# Substitutions in a nanobody directed at a Clostridium XRE family regulator

A helix-borne lysine, offering both a charged tip and a long hydrocarbon stem, was the most distinctive residue of the site on the target, an XRE family transcriptional regulator from Clostridium. The binder was a nanobody (VHH). All structures and binding outcomes were computed, and none was measured.

Target sequence: MHIIKFKIKELIDKYMLSQRKVAIECNIRPSTLKMYVDNSIQRINKEDLQNLYNFFHKLDDRIIVSDIVEFIEE

Starting nanobody: QVQLVESGGGVVQPGRSLRLSCAASGSITIILEMGWYRQAPGKQRELVASIFVSRDIINYADSVKGRFTISRDNSKNTMYLQMNSLKPEDTAVYYCYAEVIIRTPSGPLRSQDYWGQGTQVTVSS

Co-folded model of the target and the binder:
Amino acid sequence: MHIIKFKIKELIDKYMLSQRKVAIECNIRPSTLKMYVDNSIQRINKEDLQNLYNFFHKLDDRIIVSDIVEFIEE
Amino acid sequence: QVQLVESGGGVVQPGRSLRLSCAASGSITIILEMGWYRQAPGKQRELVASIFVSRDIINYADSVKGRFTISRDNSKNTMYLQMNSLKPEDTAVYYCYAEVIIRTPSGPLRSQDYWGQGTQVTVSS
């Protein structure tokens, strides 16, 4: 069975950022960002994905969609 | 490396104005946030004003709202603090702060905080 996994925690740690900073930069409520980080989010917002991708891609232009979210086999 | 250089501090009478400048230089990939902190004798360093650069979100401490204005010149990587209607309570060392993305010597990018050396602002009659 394939499940959705967000890799936002790994990106935050890689760049030594904080969840608070990423939430501000991406215009995402801190509680919502925590759900992406914890992989507990129930509904995926399109603008959240776009803002997360654009923010991290601005830091590193090698970032691709599978660095943000992927389907993994459980 | 990144360096922050403050200027514009001094001694002024209450009710007068000062304008602080902070120039950022060095190997800067992206500036995420810039701001001003201050520290009065015997007190902890406190936020005065900040800008989250990509979204132009500006924050002010309650004690300076309406009197101080933070602004930025993107073409020069320079931030300003216009301080109007100065009060004796504004007396402090003012520090420039920036959070920037840098390229480390080993190659990876990372977020790093930088502080200026501080500039003294003294408001006395």
């Amino acid at each position: 069975m394939h499940i959705i996994k967000f890799k936002i925690k790994e990106l935050i740690d890689k760049y030594m950022l904080s969840q608070r900073k990423v939430a501000i930069e991406c215009n995402i409520r801190p509680s919502t960002l925590k759900m992406y980080v914890d992989n507990s989010i129930q509904r995926i917002n399109k603008e959240d994905l776009q803002n997360l991708y654009n923010f991290f891609h601005k830091l590193d232009d090698r970032i691709i969609v599978s660095d943000i979210v992927e389907f993994i086999e459980e | 490396q990144v360096q922050l250089v403050e200027s514009g501090g001094g001694v002024v009478q209450p009710g007068r104005s000062l304008r602080l400048s902070c120039a950022a230089s060095g190997s800067i990939t992206i500036i995420l946030e810039m701001g001003w902190y201050r520290q009065a004798p015997g007190k902890q360093r406190e936020l005065v004003a900040s800008i989250f650069v990509s979204r132009d979100i500006i924050n002010y401490a309650d004690s300076v709202k309406g009197r101080f204005t933070i602004s930025r010149d993107n073409s020069k990587n320079t931030m300003y603090l216009q301080m109007n209607s100065l009060k004796p309570e504004d007396t402090a060392v003012y520090y420039c702060y920036a959070e920037v993305i840098i390229r480390t010597p080993s190659g990876p990018l990372r977020s790093q905080d930088y502080w200026g050396q501080g500039t003294q602002v003294t408001v006395s009659s």

Residues were numbered sequentially along each chain, without an antibody scheme. Initially, binder E33 and E99 formed salt bridges with that lysine, target K21. CDR1 also touched target K58 and L59, CDR2 met I24, E25 and N27, and CDR3 covered Y15 to L17 and L59. Each step modified the baseline, meaning the best design up to that point.

## 1. Position 55

The substitution was R to K at position 55 in CDR2. The arginine had rested against target E25 and N27, hydrogen-bonding to N27 and the I24 backbone. The variant was predicted to bind worse and was dropped. It could not be placed reliably, but lysine probably failed to reproduce the bonds of arginine's broad guanidinium group.

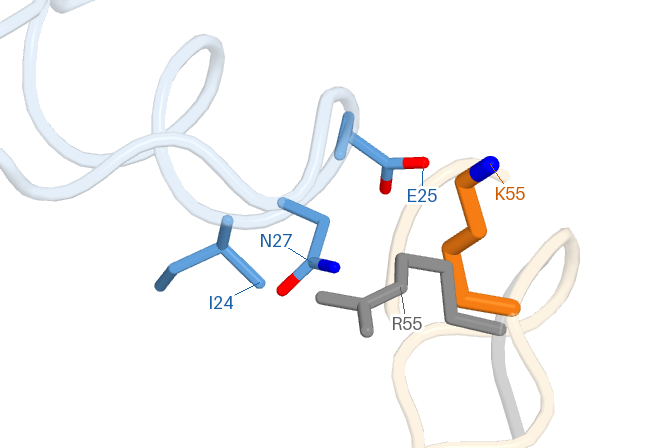
R to K at position 55, with the old side chain in gray, the new one in orange and target I24, E25 and N27 in blue. Throughout, dashed lines are the polar contacts of just the one model drawn; the text goes by what most predictions agree on, which may be fewer bonds.

## 2. Positions 29 and 30

CDR1 received T to R at position 29 and I to M at position 30. T29 had lacked a lasting contact, while I30 lay against target K58 and L59. Predicted affinity was far higher, and this design became the baseline. R29 hydrogen-bonded to the backbone of target K58 and L59, and M30 touched both residues plus F55. Arginine suits the free carbonyls at a helix end, and flexible methionine adapts to nonpolar surfaces, so either or both could have contributed.

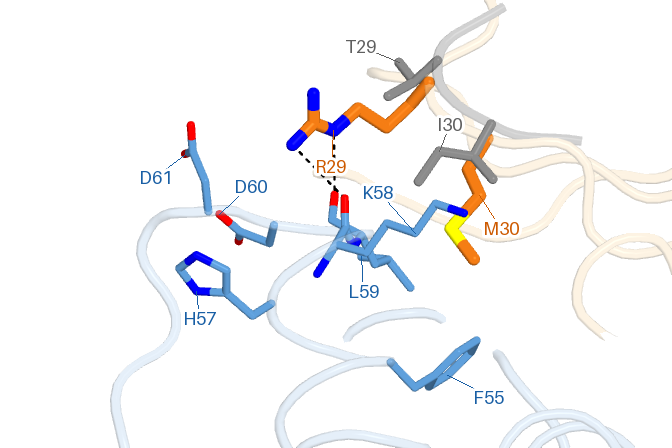
T to R at position 29 and I to M at position 30, near target F55, K58 and L59.

## 3. Positions 29 and 32

This step paired R to K at position 29 with L to Q at position 32. R29 had bonded to the target backbone at K58 and L59, and L32 had contacted target K21 and F55. The pair greatly underperformed in silico and was discarded. No dependable pose emerged. Fewer hydrogen-bond donors at 29 and a polar amide beside the target phenylalanine were both plausible costs.

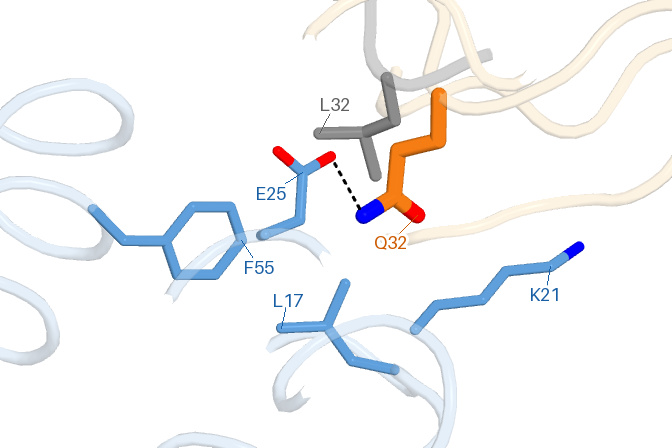
L to Q at position 32, with target L17, K21, E25 and F55.

## 4. Positions 32, 101 and 111

The substitutions were L to H at position 32, I to V at position 101 and S to P at position 111. L32 had touched target K21 and F55, and I101 target L59. S111 had met target L17 and shared a backbone hydrogen bond with Y15. Binding was predicted to be much worse, so the baseline stood. The complex was uncertain. Proline, lacking an amide hydrogen, might have disrupted the backbone pairing, although the other changes could also have loosened packing.

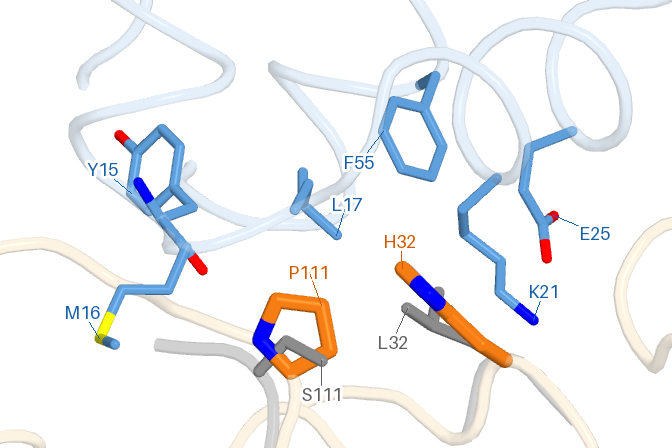
L to H at position 32 and S to P at position 111, overlaid on the earlier pose near target Y15, L17, K21 and F55.

## 5. Positions 32, 52 and 54

Here L to I at position 32 accompanied F to H at position 52 and S to L at position 54. On the target, L32 had contacted K21 and F55, F52 had contacted K21 and I24, and S54 had hydrogen-bonded to E25. The set was predicted to diminish binding sharply and was rejected. No reliable geometry identified a cause, though leucine's side chain could not have replaced the serine hydrogen bond.

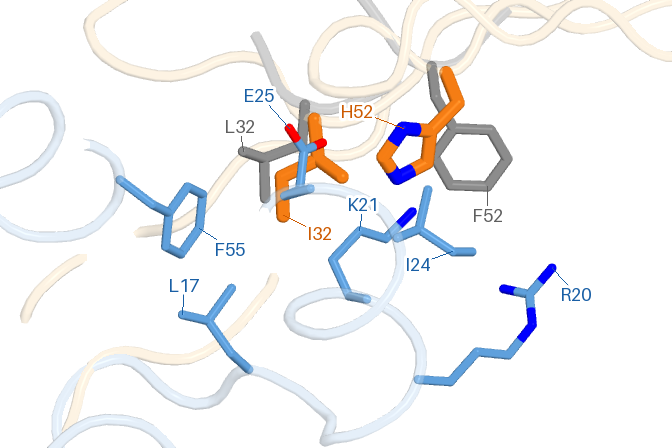
L to I at position 32 and F to H at position 52, overlaid on the earlier pose near target K21, I24, E25 and F55.

## 6. Position 111

S to V at position 111 altered the CDR3 residue that adjoined target L17 and paired with the Y15 backbone. Predicted affinity was far lower, and serine stayed. Although the variant had no trustworthy pose, its branched side chain may have crowded a spot where the two backbones came close.

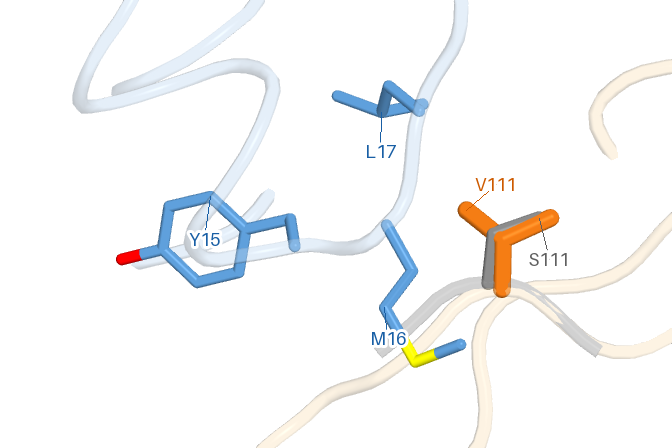
S to V at position 111, beside target Y15, M16 and L17.

## 7. Positions 52, 99 and 102

This step combined F to W at position 52, E to S at position 99 and I to V at position 102. F52 had lain against target K21 and I24, E99 had packed and formed a salt bridge with K21, and I102 had no persistent partner. The variant outperformed the baseline in silico and replaced it.

W52 reached target E25 as well as K21 and I24, while V102 still made no steady contact. Target K21 changed partners: it lost binder L32 and the E33 salt bridge, but gained hydrogen bonds with S99 and S111 and a salt bridge with D113. Binder L32 now touched target E25. The larger ring or the rearranged polar network could have explained the gain, but the substitutions were not tested separately.

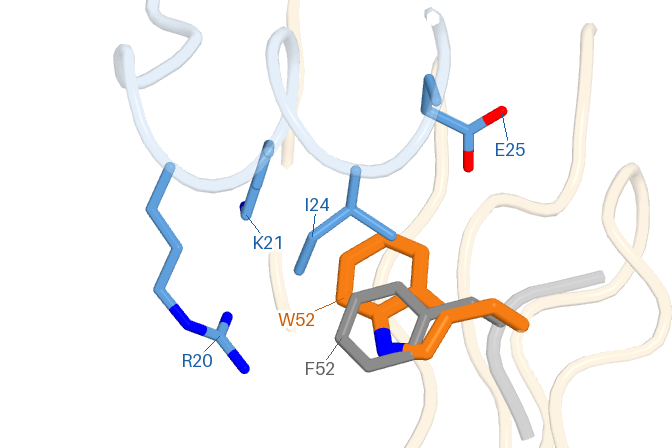
F to W at position 52, with target R20, K21, I24 and E25.

## 8. Positions 54 and 55

CDR2 received S to Y at position 54 and R to Y at position 55. The serine had bonded to target E25, and the arginine had bonded to the I24 backbone while touching E25 and N27. This design was predicted to bind far worse and was set aside. Binder Y54 lay against target E25 and K58, and Y55 touched E25, C26 and N27 and hydrogen-bonded to N51. These contacts apparently did not make up for the two original hydrogen bonds.

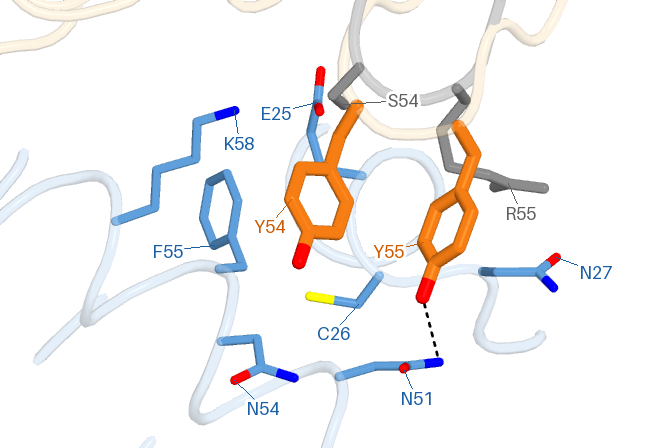
S to Y at position 54 and R to Y at position 55, near target E25, C26, N27, N51 and K58.

## 9. Positions 55, 109 and 111

The substitutions were R to L at position 55, L to Y at position 109 and S to A at position 111. On the target, R55 had engaged I24, E25 and N27; L109 had touched Y15, L59 and D60; and S111 had met Y15, L17 and K21. The combination underperformed heavily in silico and was not kept. L55 retained only target N27, Y109 lost L59, and A111 lost the K21 bond, although binder P108 gained contact with target K14. The lost bond to the I24 backbone and the reduced packing were possible causes.

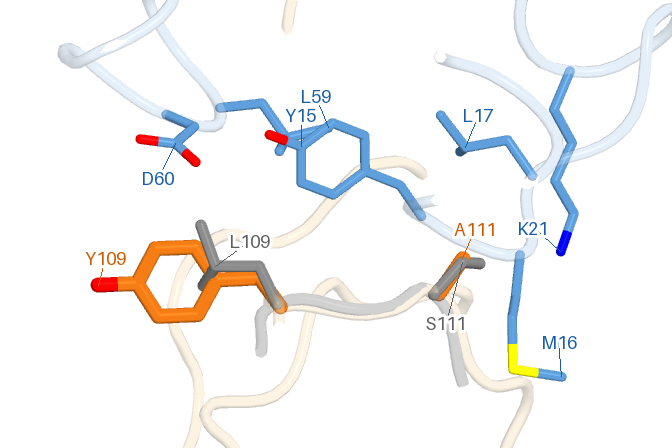
L to Y at position 109 and S to A at position 111, near target Y15, L17, K21, L59 and D60.

## 10. Position 111

S to A at position 111 was next made alone. The serine had touched target L17 and hydrogen-bonded to K21 and the Y15 backbone. Predicted affinity was essentially unchanged, and the baseline was retained. Alanine preserved the Y15 and L17 contacts but lost the K21 bond. Small size therefore seemed more important than the hydroxyl, and the decline in step 9 probably arose at position 55, 109 or both.

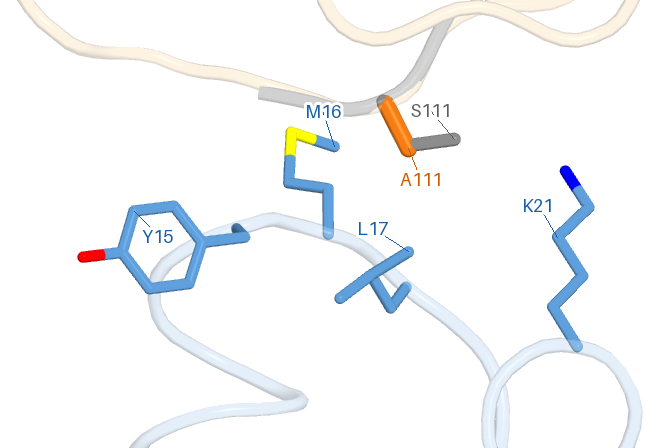
S to A at position 111, with target Y15, M16, L17 and K21.

## 11. Position 54

S to N at position 54 replaced a hydrogen-bond partner of target E25. The substitution was predicted to boost binding and entered the baseline. Binder N54 bonded to the same glutamate, so the contacts alone did not explain the gain. Its longer amide side chain may have offered better geometry.

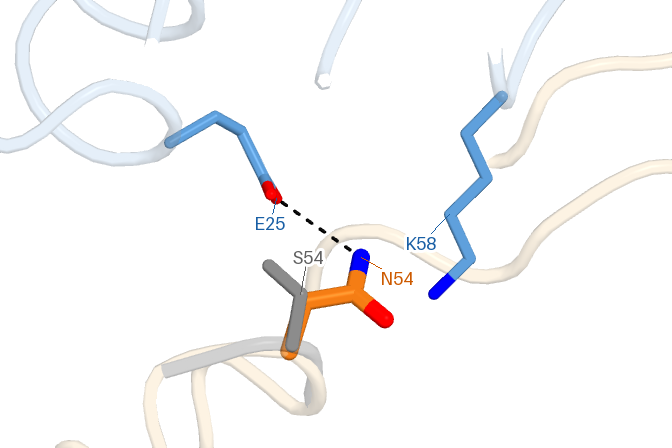
S to N at position 54, beside target E25 and K58.

## 12. Positions 32 and 110

L to V at position 32 was coupled with R to Q at position 110. L32 had rested on target E25 and F55, and R110 on target M16. Predicted affinity was much lower, and neither change was kept. Q110 still touched M16, whereas V32 retained E25 but no longer reached F55. The shorter side chain at 32 was the likelier cause, though removing the charge at 110 might also have mattered.

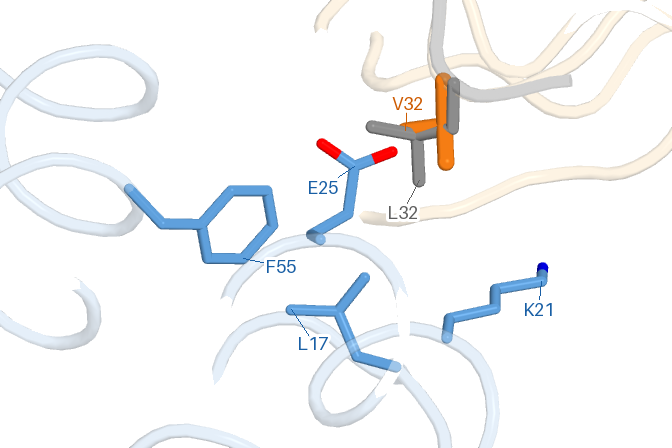
L to V at position 32, with target L17, K21, E25 and F55.

## 13. Positions 101, 109 and 111

CDR3 received I to W at position 101, L to D at position 109 and S to L at position 111. On the target, I101 had contacted L59; L109 had contacted Y15, L59 and D60; and S111 had engaged Y15, L17 and K21. The variant was predicted to bind far worse and was abandoned. Its placement was unresolved. Added bulk at 101 or 111 could have interfered, as could an aspartate facing nonpolar side chains and the acidic target D60.

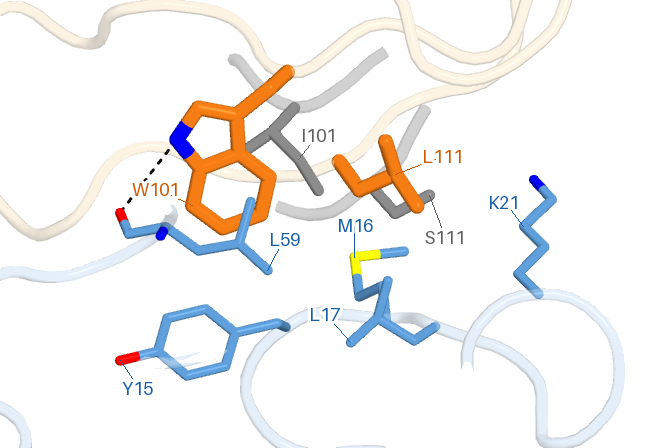
I to W at position 101 and S to L at position 111, near target Y15, L17, K21 and L59.

## 14. Position 52

The sole substitution was W to Y at position 52, where the indole had covered target K21 and I24. Tyrosine underperformed by a wide margin in silico, so tryptophan remained. Y52 touched only I24. Binder L32 also lost target E25, and S111 lost its bond to K21. This suggested that the larger ring both covered the lysine's stem and supported neighboring contacts.

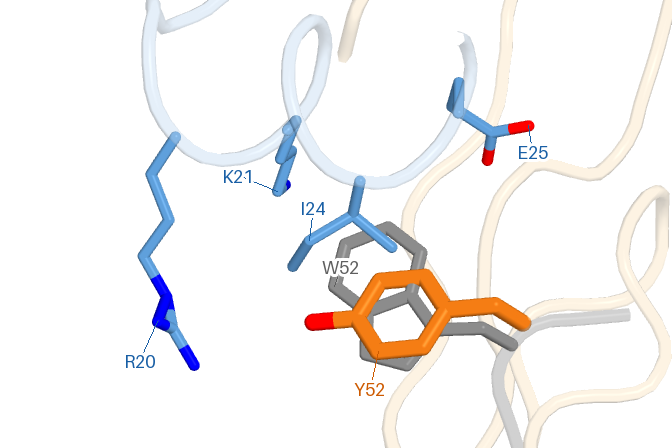
W to Y at position 52, with target R20, K21, I24 and E25.

## 15. Positions 54 and 99

N to R at position 54 and S to W at position 99 replaced residues that had hydrogen-bonded to target E25 and K21, respectively. Together they were predicted to diminish binding greatly, and the baseline held. R54 formed a salt bridge with target E25 and touched F55, while W99 lay against target L17 and K21. Binder Y97 gained a bond to K21, S111 traded its K21 bond for one to the target M16 backbone, and L32 lost E25. These contacts did not readily explain the result, though two bulky residues may have strained the fit.

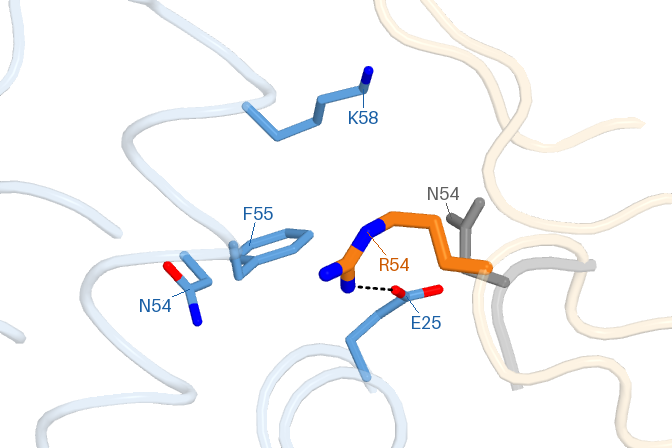
N to R at binder position 54, near target E25, N54, F55 and K58.

## 16. Positions 30, 55 and 111

This step combined M to R at position 30, R to T at position 55 and S to A at position 111. On the target, M30 had touched K58 and L59; R55 had engaged I24, E25 and N27; and S111 had met Y15, L17 and K21. Predicted affinity was far lower, and the variant was dropped. No reliable complex was obtained. Since the alanine alone had been neutral, likelier causes were a positive charge beside target K58 or threonine's short reach at 55.

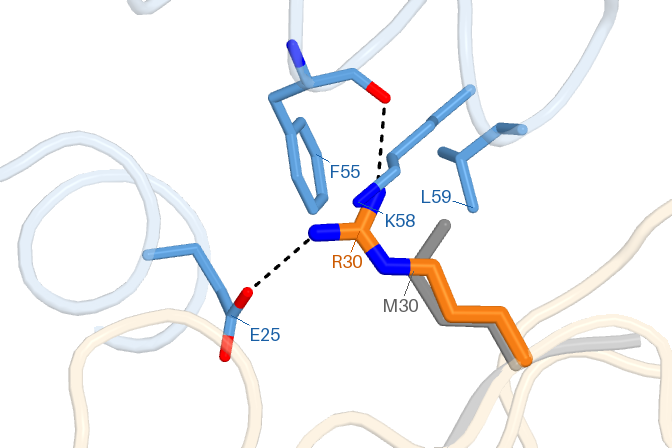
M to R at position 30, with target E25, F55, K58 and L59.

## The resulting design

The best design came from step 11 and was predicted to bind far better than the starting nanobody. It carried R29, M30, W52, N54, S99 and V102, and its interface was modelled with confidence.

Final nanobody: QVQLVESGGGVVQPGRSLRLSCAASGSIRMILEMGWYRQAPGKQRELVASIWVNRDIINYADSVKGRFTISRDNSKNTMYLQMNSLKPEDTAVYYCYASVIVRTPSGPLRSQDYWGQGTQVTVSS

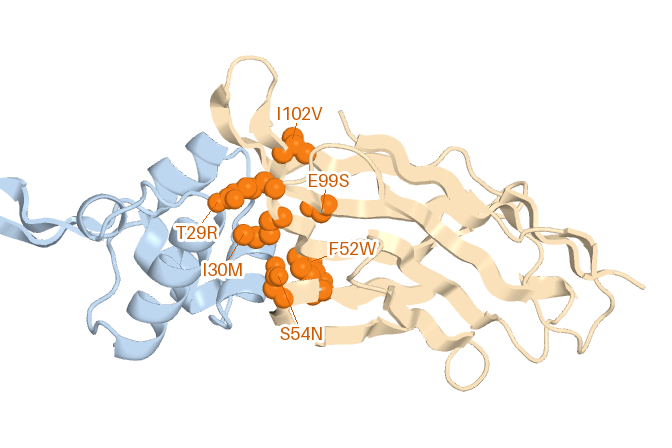
The whole final complex, with the target in pale blue, the binder in pale orange and side chains differing from the start as orange spheres.

## What the predictions favored

Around target K21, the predictions favored a large aromatic and several polar partners: binder W52 over K21 and I24, with S99 and D113 engaging the charged tip. Nearby, they favored asparagine at 54 to bond with target E25 and arginine at 55 to reach the I24 backbone. Single substitutions supported the choices at 52, 54 and 55.

At target F55, K58 and L59, the preferred arrangement was a backbone-bonding arginine at 29 with nonpolar M30, L32, I101 and L109, although this evidence came only from combined substitutions. Along target Y15 to L17, binder R110 covered M16, and position 111 called for a small residue, serine or alanine, compatible with backbone pairing.

The predictions disfavored valine at 111, tyrosine at 52 and lysine at 55. They also disfavored every combination that replaced L32, R55 or L109, or put a bulky residue at 54 or 111. New contacts from larger side chains did not by themselves signal higher predicted affinity.